Substitutions in an antibody Fv against a Paracoccus Lrp/AsnC family transcriptional regulator

Target sequence: MRPVFVQFRCTPGKTYEVADAIYDREVVSELYSTSGEYDLLAKVYVPEDQDVGHYLSERLFDIPDISRTLTTMTFRAF

Starting Fv: VH: EVKLLESGPGLVQPSQTLSLTCTVSGFSLTSLGVSWVRQPPGKGLEWIAAIDFDGDKDYNSALKSRLSINRDTSKSQVFLKMNSLQTEDTAIYFCTRDDFGGSPDYWGPGTMVTVSS VL: DIQMTQSPPSLSASLGDKVTITCQASQDIDNHLAWYQQKPGKAPRQLIRYASKFRLGTPSRFSGSGSGRDFSFSISNVASEDIASYYCLQSYSGRTFGAGTKLEIK

Predicted complex (target, then binder):
Amino acid sequence: MRPVFVQFRCTPGKTYEVADAIYDREVVSELYSTSGEYDLLAKVYVPEDQDVGHYLSERLFDIPDISRTLTTMTFRAF
Amino acid sequence: EVKLLESGPGLVQPSQTLSLTCTVSGFSLTSLGVSWVRQPPGKGLEWIAAIDFDGDKDYNSALKSRLSINRDTSKSQVFLKMNSLQTEDTAIYFCTRDDFGGSPDYWGPGTMVTVSS
Amino acid sequence: DIQMTQSPPSLSASLGDKVTITCQASQDIDNHLAWYQQKPGKAPRQLIRYASKFRLGTPSRFSGSGSGRDFSFSISNVASEDIASYYCLQSYSGRTFGAGTKLEIK
């Protein structure tokens, strides 16, 4: 499995509800609150035999009060 | 998989100090807090204490003078102490993971504590 | 301290009924209310949080509504597996459980 990082921008005042919904899906290994354009950063291990976009959309992106996402693929750890 | 498991003495005498340990796995104590909730036999649920992700502590005001909650984040353990036990402290004691809103979302199986001479 | 007044203390329902349980907070708690089901001899299970948001796996016949001070929890099409005690919990300031509602099937 390879790590993928997902940033979430949440509806103002809804970050805790979104974070709880993300945790409830049991697909993230780490979740952080962040400053800047996004409110949350998740580390997700995606099975190598699956399309990353479909995997994330099916499990995470239907959560209410997410206004924007940014998915960052990784290639090599240093 | 999120898991919580309570451990404690089972039987204690009045006036003694109760010491309970909650061992957690599947989440970090620096991410989400833990509460203790008790239930006397045949009665409702009573929240006792919580320790938050940043180590902030909160106590049931009626019990606060007898309670101490602490944690060891490196061992994934939360500790509850209750002084001056009485028979009405007989209950099942649960530890819970608190969601970001402060509500228990995962529960341990509970441990029975009987206060009797 | 925030008090939670849960009613009724017990309910007797027939299979297929709709039942409603209420909780009233002593002050405005926004949406910081959760609902729990506890079957005999088991730990409680969170069904609903933030007044109306389902946990994953909560059957759709359950619902929650309300904000501020007045909250409702409903079970439509009551089934035998719904025999349990139900509790609300506020988490706005400290935590306070309601006294509970025991649901029985007649």

The site on the regulator centred on a helix presenting Tyr16, Glu17, Ala19, Asp20, Tyr23 and Asp24, with Glu26 in the loop beyond. Heavy-chain CDR-H3 and light-chain CDR-L2 made most of the starting contacts. All structures here were computed, and every effect reflects how a predicted interface was rated, with nothing measured.

Binder residues carry H: or L: for the heavy or light chain, and target residues have no prefix. Numbering is sequential along each chain, not by an antibody scheme. A script made each variant from the best design so far, called the parent.

The first variant combined H:Phe100Leu in CDR-H3 with L:Phe54Arg in CDR-L2. H:Phe100 had lain against Tyr16, Ala19, Asp20 and Tyr23, with a backbone hydrogen bond to Asp20, while L:Phe54 had no lasting target contact. The pair was predicted to favor complex formation and was carried forward. The leucine kept every contact except Tyr23, and the arginine made none. A smaller hydrophobic side chain may have fitted the helix better, or the added positive charge may have suited the acidic site, but the two were not separated.

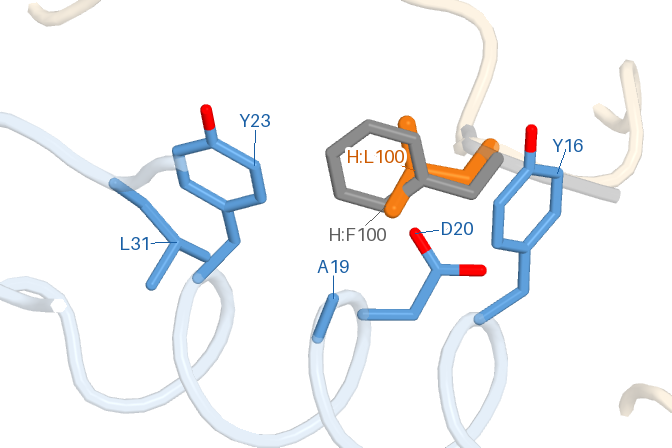
H:Phe100Leu beside Tyr16, Ala19, Asp20 and Tyr23, with the old side chain gray, the new one orange and the target's residues blue. Each close-up shows one of several predicted models, with close polar atoms joined by dashes; the text counts only contacts that most of the models share.

H:Leu32Asn in CDR-H1 came with L:Tyr50Gly in CDR-L2. The leucine had rested on Tyr23, and the tyrosine had packed against Glu17 and Asp20 and hydrogen-bonded to Asp20. The variant was predicted to be a much looser binder than the parent and was dropped. The model could not place it reliably. Both substitutions removed packing surface, and glycine also gave up the hydroxyl, so either could have been responsible.

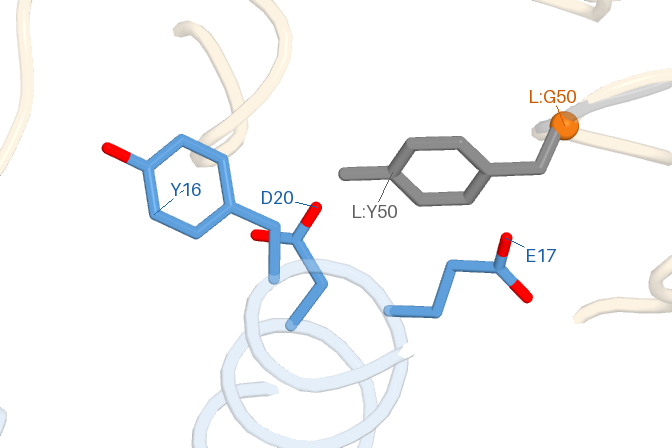
L:Tyr50Gly laid onto the parent's pose, with Tyr16, Glu17 and Asp20.

The next variant paired H:Tyr106Asn in CDR-H3 with L:Lys53Leu in CDR-L2. The tyrosine had hydrogen-bonded to Glu26, and the lysine had only grazed Glu17 and Asp65. Together they enhanced predicted affinity, and both were kept. L:Leu53 packed against Glu17. H:Asn106 made no persistent contact, but the backbone of H:Glu1 now hydrogen-bonded to Glu26. Removing the large ring may have let the start of the heavy chain approach, though the new leucine packing could also have contributed.

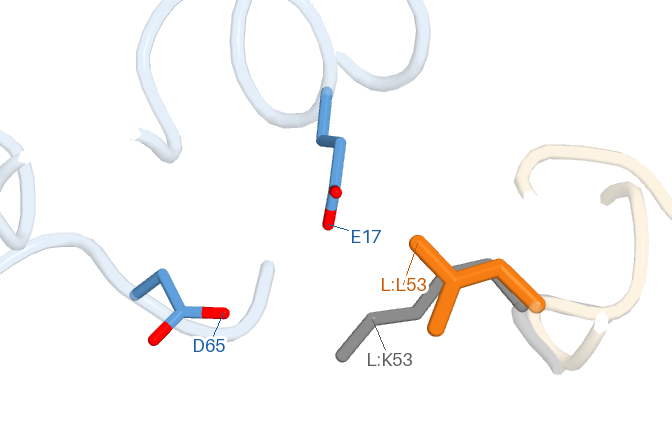
L:Lys53Leu with Glu17 and Asp65.

L:Leu56Gln changed a CDR-L2 residue that had brushed Asp24 and Arg25. In the model it disfavored complex formation, so the leucine stayed. The glutamine formed a hydrogen bond to Arg25, while the bond from H:Glu1 to Glu26 disappeared. A hydrogen bond at the rim competes with water and may have been worth too little to offset that loss.

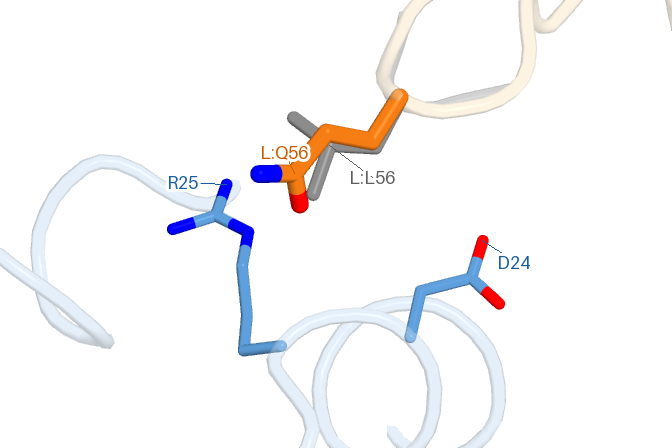
L:Leu56Gln with Asp24 and Arg25.

H:Asp99Thr replaced a CDR-H3 aspartate that had pressed against Asp20, placing two negative charges close together. It likely made a tighter binder, by prediction, and became the parent. Threonine kept the packing on Asp20, and L:Leu56 settled against Arg25, although H:Leu100 lost contact with Ala19. The probable benefit was relief of charge repulsion by a neutral side chain of similar size.

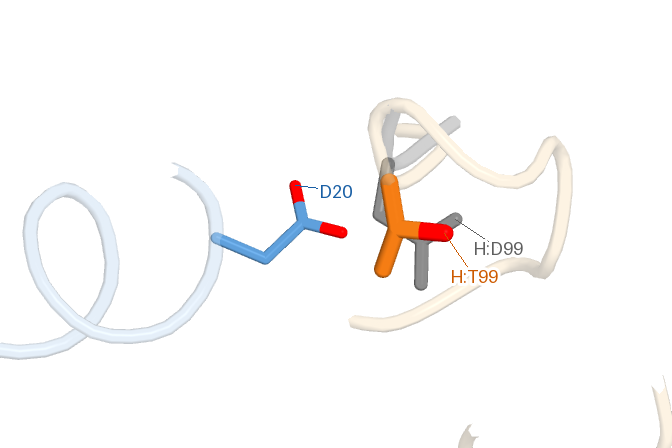
H:Asp99Thr with Asp20.

H:Asn106Tyr put the original tyrosine back where asparagine had no regular contact. Computed affinity diminished, and the asparagine was retained. The hydrogen bond to Glu26 returned and L:Tyr50 gained packing on Asp20, but H:Val2 lost its packing on Glu26 and H:Arg97 its salt bridge with Asp24. The tyrosine apparently cost its neighbours more than it supplied, which suggested that H:Tyr106Asn had contributed to the earlier gain.

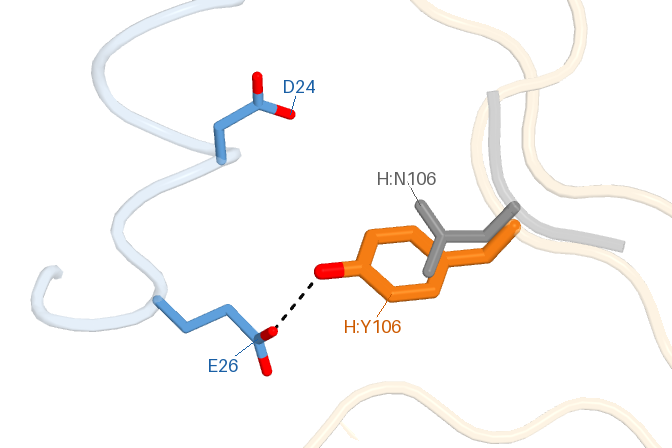
H:Asn106Tyr with Asp24 and Glu26.

H:Ser31Ala altered a CDR-H1 residue at the edge of Tyr23. It seemed to leave predicted complex formation about the same and was not adopted. Alanine touched Tyr23 just as lightly, and the added packing of H:Leu100 on Ala19 and L:Tyr50 on Asp20 brought no clear benefit. The serine hydroxyl was probably doing little.

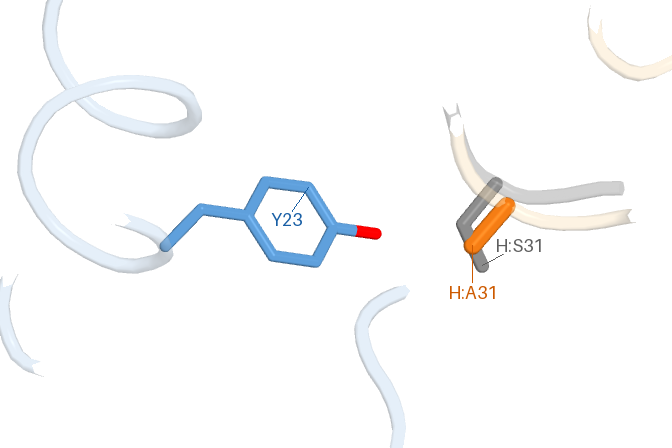
H:Ser31Ala with Tyr23.

H:Leu100Lys was combined with L:Arg55Asn in CDR-L2. The leucine had packed on Tyr16 and Asp20, with its backbone bonded to Asp20, and the arginine had lain against Asp24 in a salt bridge. The modelled result was a far looser binder, and the parent stood. No dependable pose emerged. Losing the salt bridge and putting a charge into a hydrophobic contact were both plausible causes.

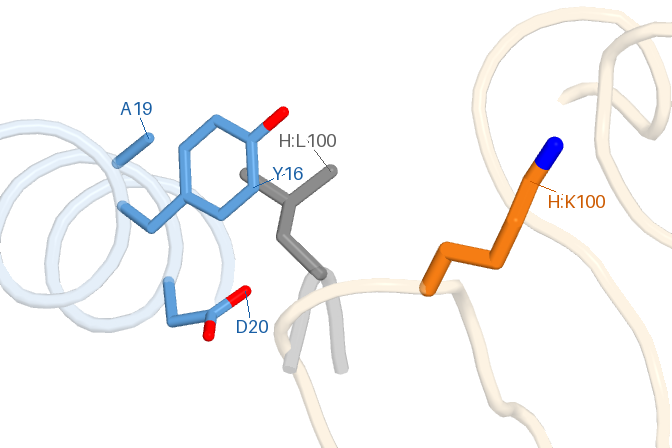
H:Leu100Lys laid onto the parent's pose, with Tyr16, Ala19 and Asp20.

L:Tyr50Ala, made alone, shortened the side chain that packed on Glu17 and hydrogen-bonded to Asp20. Predicted affinity fell sharply, and the variant was discarded. Its position on the target was left uncertain. Changing this tyrosine was thus enough to unsettle the modelled complex, probably because ring and hydroxyl together held CDR-L2 against the helix. Its loss could also have accounted for the earlier glycine result.

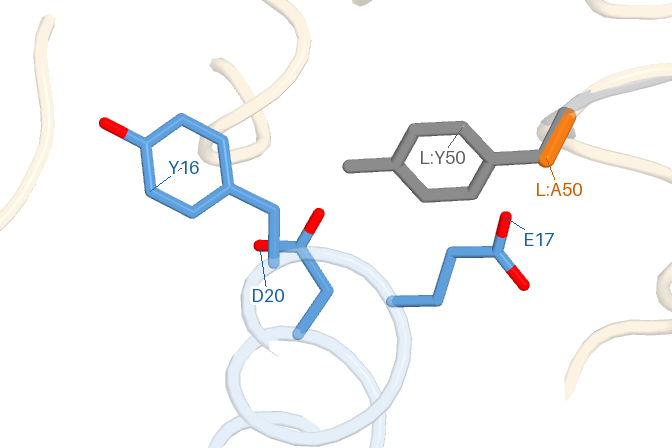
L:Tyr50Ala laid onto the parent's pose, with Tyr16, Glu17 and Asp20.

H:Leu100Met and L:Tyr50Arg then changed the residue packed on Tyr16 and Asp20 and the one spanning Glu17 and Asp20. The pair strongly disfavored complex formation in the prediction and was rejected. There was no trustworthy pose to inspect. Arginine might have complemented the two acids, but it did not stand in for tyrosine in this pairing. The effect of methionine, a conservative replacement, could not be read separately.

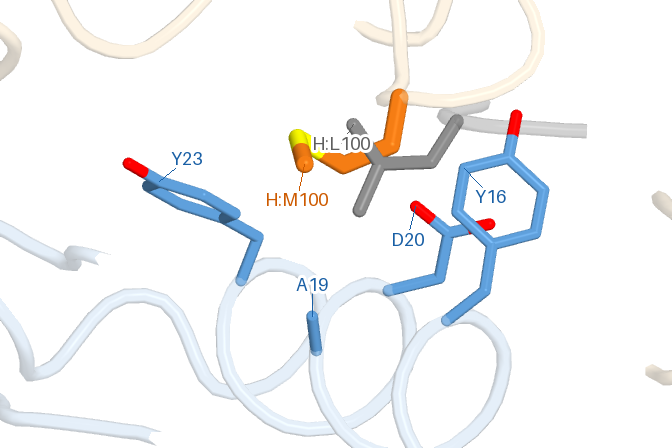
H:Leu100Met with Tyr16, Ala19, Asp20 and Tyr23.

H:Ser31Arg came with H:Asp105Ser in CDR-H3. The serine had skimmed Tyr23, and the aspartate had sat near the like charge of Asp24. This variant was expected to be a tighter binder and became the parent. H:Arg31 reached a target strand, hydrogen-bonding to the backbone of Leu31 and to Tyr32, on which it also packed. H:Ser105 had no sustained contact. The longer reach, which alanine had lacked, and the removal of a repulsion may both have helped, in unknown shares.

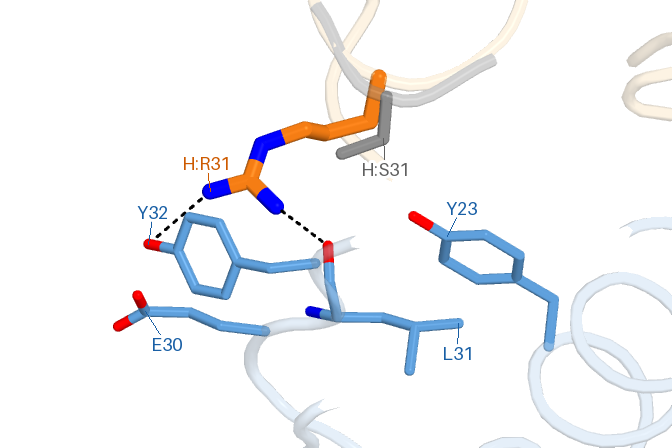
H:Ser31Arg with Tyr23, Glu30, Leu31 and Tyr32.

H:Leu100Asp was paired with L:Tyr50Ile. In this parent the leucine touched Tyr16, Ala19 and Asp20, and the tyrosine lay on Glu17 and Asp20, still hydrogen-bonded to the latter. Modelled affinity diminished greatly, and neither was kept. The prediction settled on no convincing arrangement. Aspartate would have brought negative charge beside Asp20, and isoleucine could not supply the tyrosine's hydrogen bond, so both were suspect.

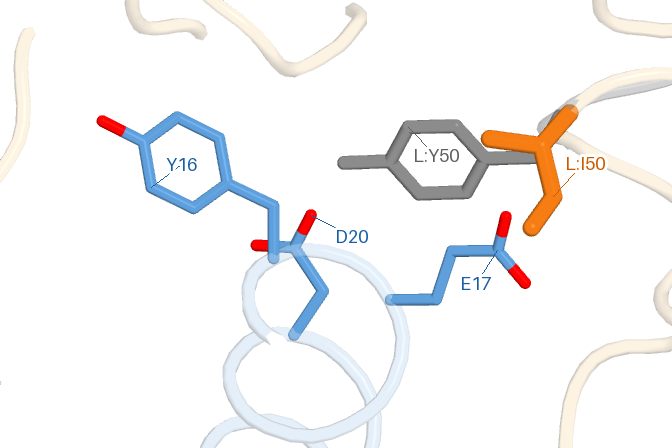
L:Tyr50Ile laid onto the parent's pose, with Tyr16, Glu17 and Asp20.

H:Arg97Lys and H:Thr99Glu changed two CDR-H3 residues, one salt-bridged to Asp24 and the other packed on Asp20. They were predicted to disfavor complex formation and were set aside. Lysine did not hold the salt bridge, and glutamate packed on Asp20 with its charge close to both Asp20 and Asp24. H:Val2 lost its contacts with Glu26, and L:Arg49 its hydrogen bond to the Asp20 backbone. New contacts from H:Gly101 to Asp20 and L:Leu56 to Asp24 did not compensate. Renewed repulsion fitted the result with aspartate at H:99, though the lost salt bridge may have mattered as much.

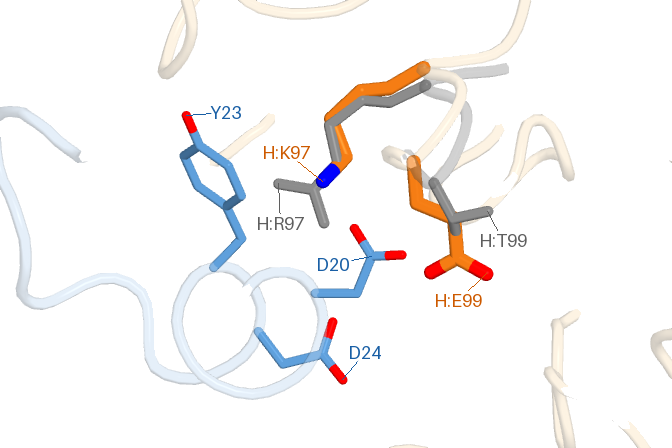
H:Thr99Glu and H:Arg97Lys with Asp20, Tyr23 and Asp24.

L:His32Arg in CDR-L1 was combined with L:Leu53Arg. The histidine had no stable target contact, and the leucine packed on Glu17. The prediction pointed to a tighter binder, and both were carried forward. L:Arg53 kept that packing, formed salt bridges with Glu17 and Asp65, and hydrogen-bonded to the backbone of Pro64. Its broad guanidinium group apparently linked helix and loop in a way the original lysine had not. L:Arg32 made no consistent contact, but a contribution from its charge could not be excluded.

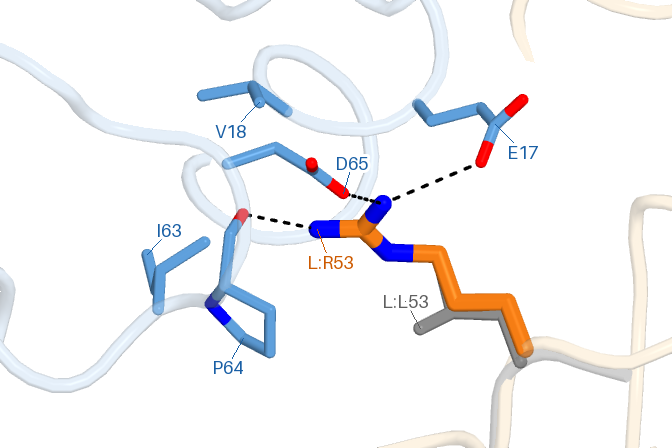
L:Leu53Arg with Glu17, Pro64 and Asp65.

H:Thr99Asp came with L:Tyr50Asn. The threonine had rested on Asp20, and the tyrosine had packed on Glu17 and hydrogen-bonded to Asp20. Predicted affinity diminished, and the parent was retained. Aspartate restored the like-charge contact with Asp20, asparagine kept the Glu17 packing without the hydrogen bond, and L:Arg49 lost its bond to the Asp20 backbone. Both substitutions probably hurt. Unlike the earlier L:Tyr50 variants, this one kept a defined pose, perhaps because the parent had gained other anchors.

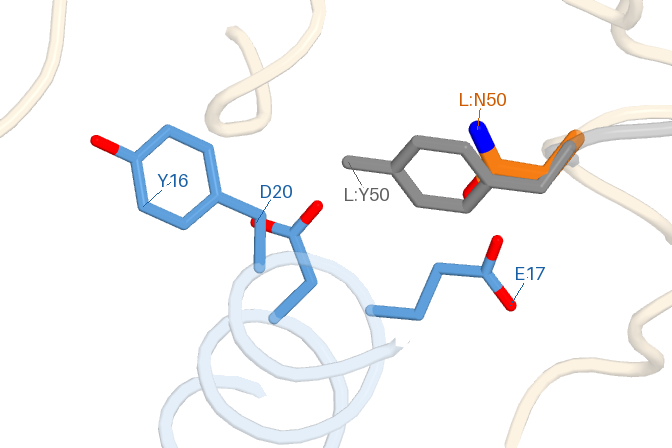
L:Tyr50Asn with Tyr16, Glu17 and Asp20.

H:Ser103Gly changed a CDR-H3 residue with no lasting hold on the target. It disfavored modelled complex formation and was not kept. The glycine also stayed clear, but the loop's contacts shifted: H:Gly101 and H:Gly102 gained backbone hydrogen bonds to Asp20, and H:Leu100 traded Tyr16 for Tyr23. L:Arg55 lost its packing on Asp24. These changes did not clearly explain the decline, though a third consecutive glycine may have made the loop too flexible.

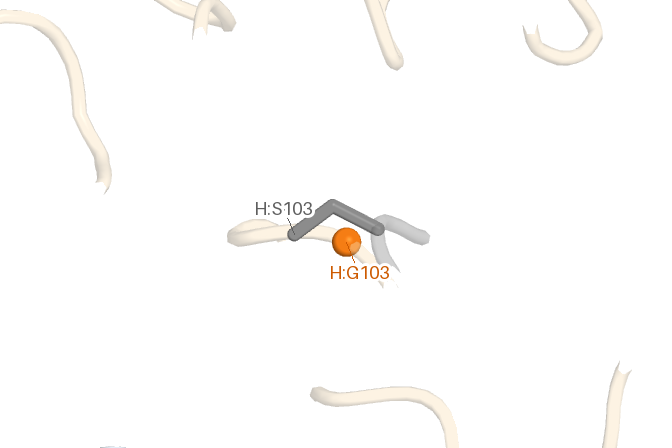
H:Ser103Gly, with no target residue near enough to be drawn.

The best design overall was the variant that introduced L:His32Arg and L:Leu53Arg. Relative to the start it carried H:Ser31Arg, H:Asp99Thr, H:Phe100Leu, H:Asp105Ser, H:Tyr106Asn, L:His32Arg, L:Lys53Arg and L:Phe54Arg. It was predicted to bind far better, with a confidently modelled interface.

Final Fv: VH: EVKLLESGPGLVQPSQTLSLTCTVSGFSLTRLGVSWVRQPPGKGLEWIAAIDFDGDKDYNSALKSRLSINRDTSKSQVFLKMNSLQTEDTAIYFCTRDTLGGSPSNWGPGTMVTVSS VL: DIQMTQSPPSLSASLGDKVTITCQASQDIDNRLAWYQQKPGKAPRQLIRYASRRRLGTPSRFSGSGSGRDFSFSISNVASEDIASYYCLQSYSGRTFGAGTKLEIK

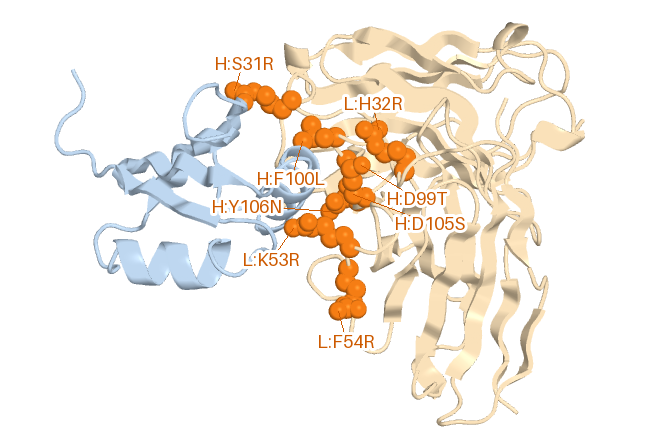
The whole final complex, with the target pale blue, the binder pale orange and side chains that differ from the start as orange spheres.

For this target, the predictions favored a binder that met the acidic helix with arginines and well-placed neutral side chains. L:Tyr50, on Glu17 and Asp20, had the clearest support, since every variant replacing it fared worse. Framework L:Arg49, L:Arg55 and H:Arg97 formed salt bridges with Asp24, L:Arg53 linked Glu17 to Asp65, and H:Arg31 extended the interface to Leu31 and Tyr32. Hydrophobic packing came from H:Leu100 on Tyr16 and Asp20, H:Leu32 on Tyr23, L:Leu56 on Arg25 and H:Val2 on Glu26. Many of these roles rested on modelled contacts and paired substitutions, without an isolated test.

The predictions also favored a small neutral residue at H:99, asparagine over tyrosine at H:106, and serine over glycine at H:103. They argued against acidic side chains near Asp20 and Asp24, and against gaining a hydrogen bond at the expense of neighbouring packing or salt bridges.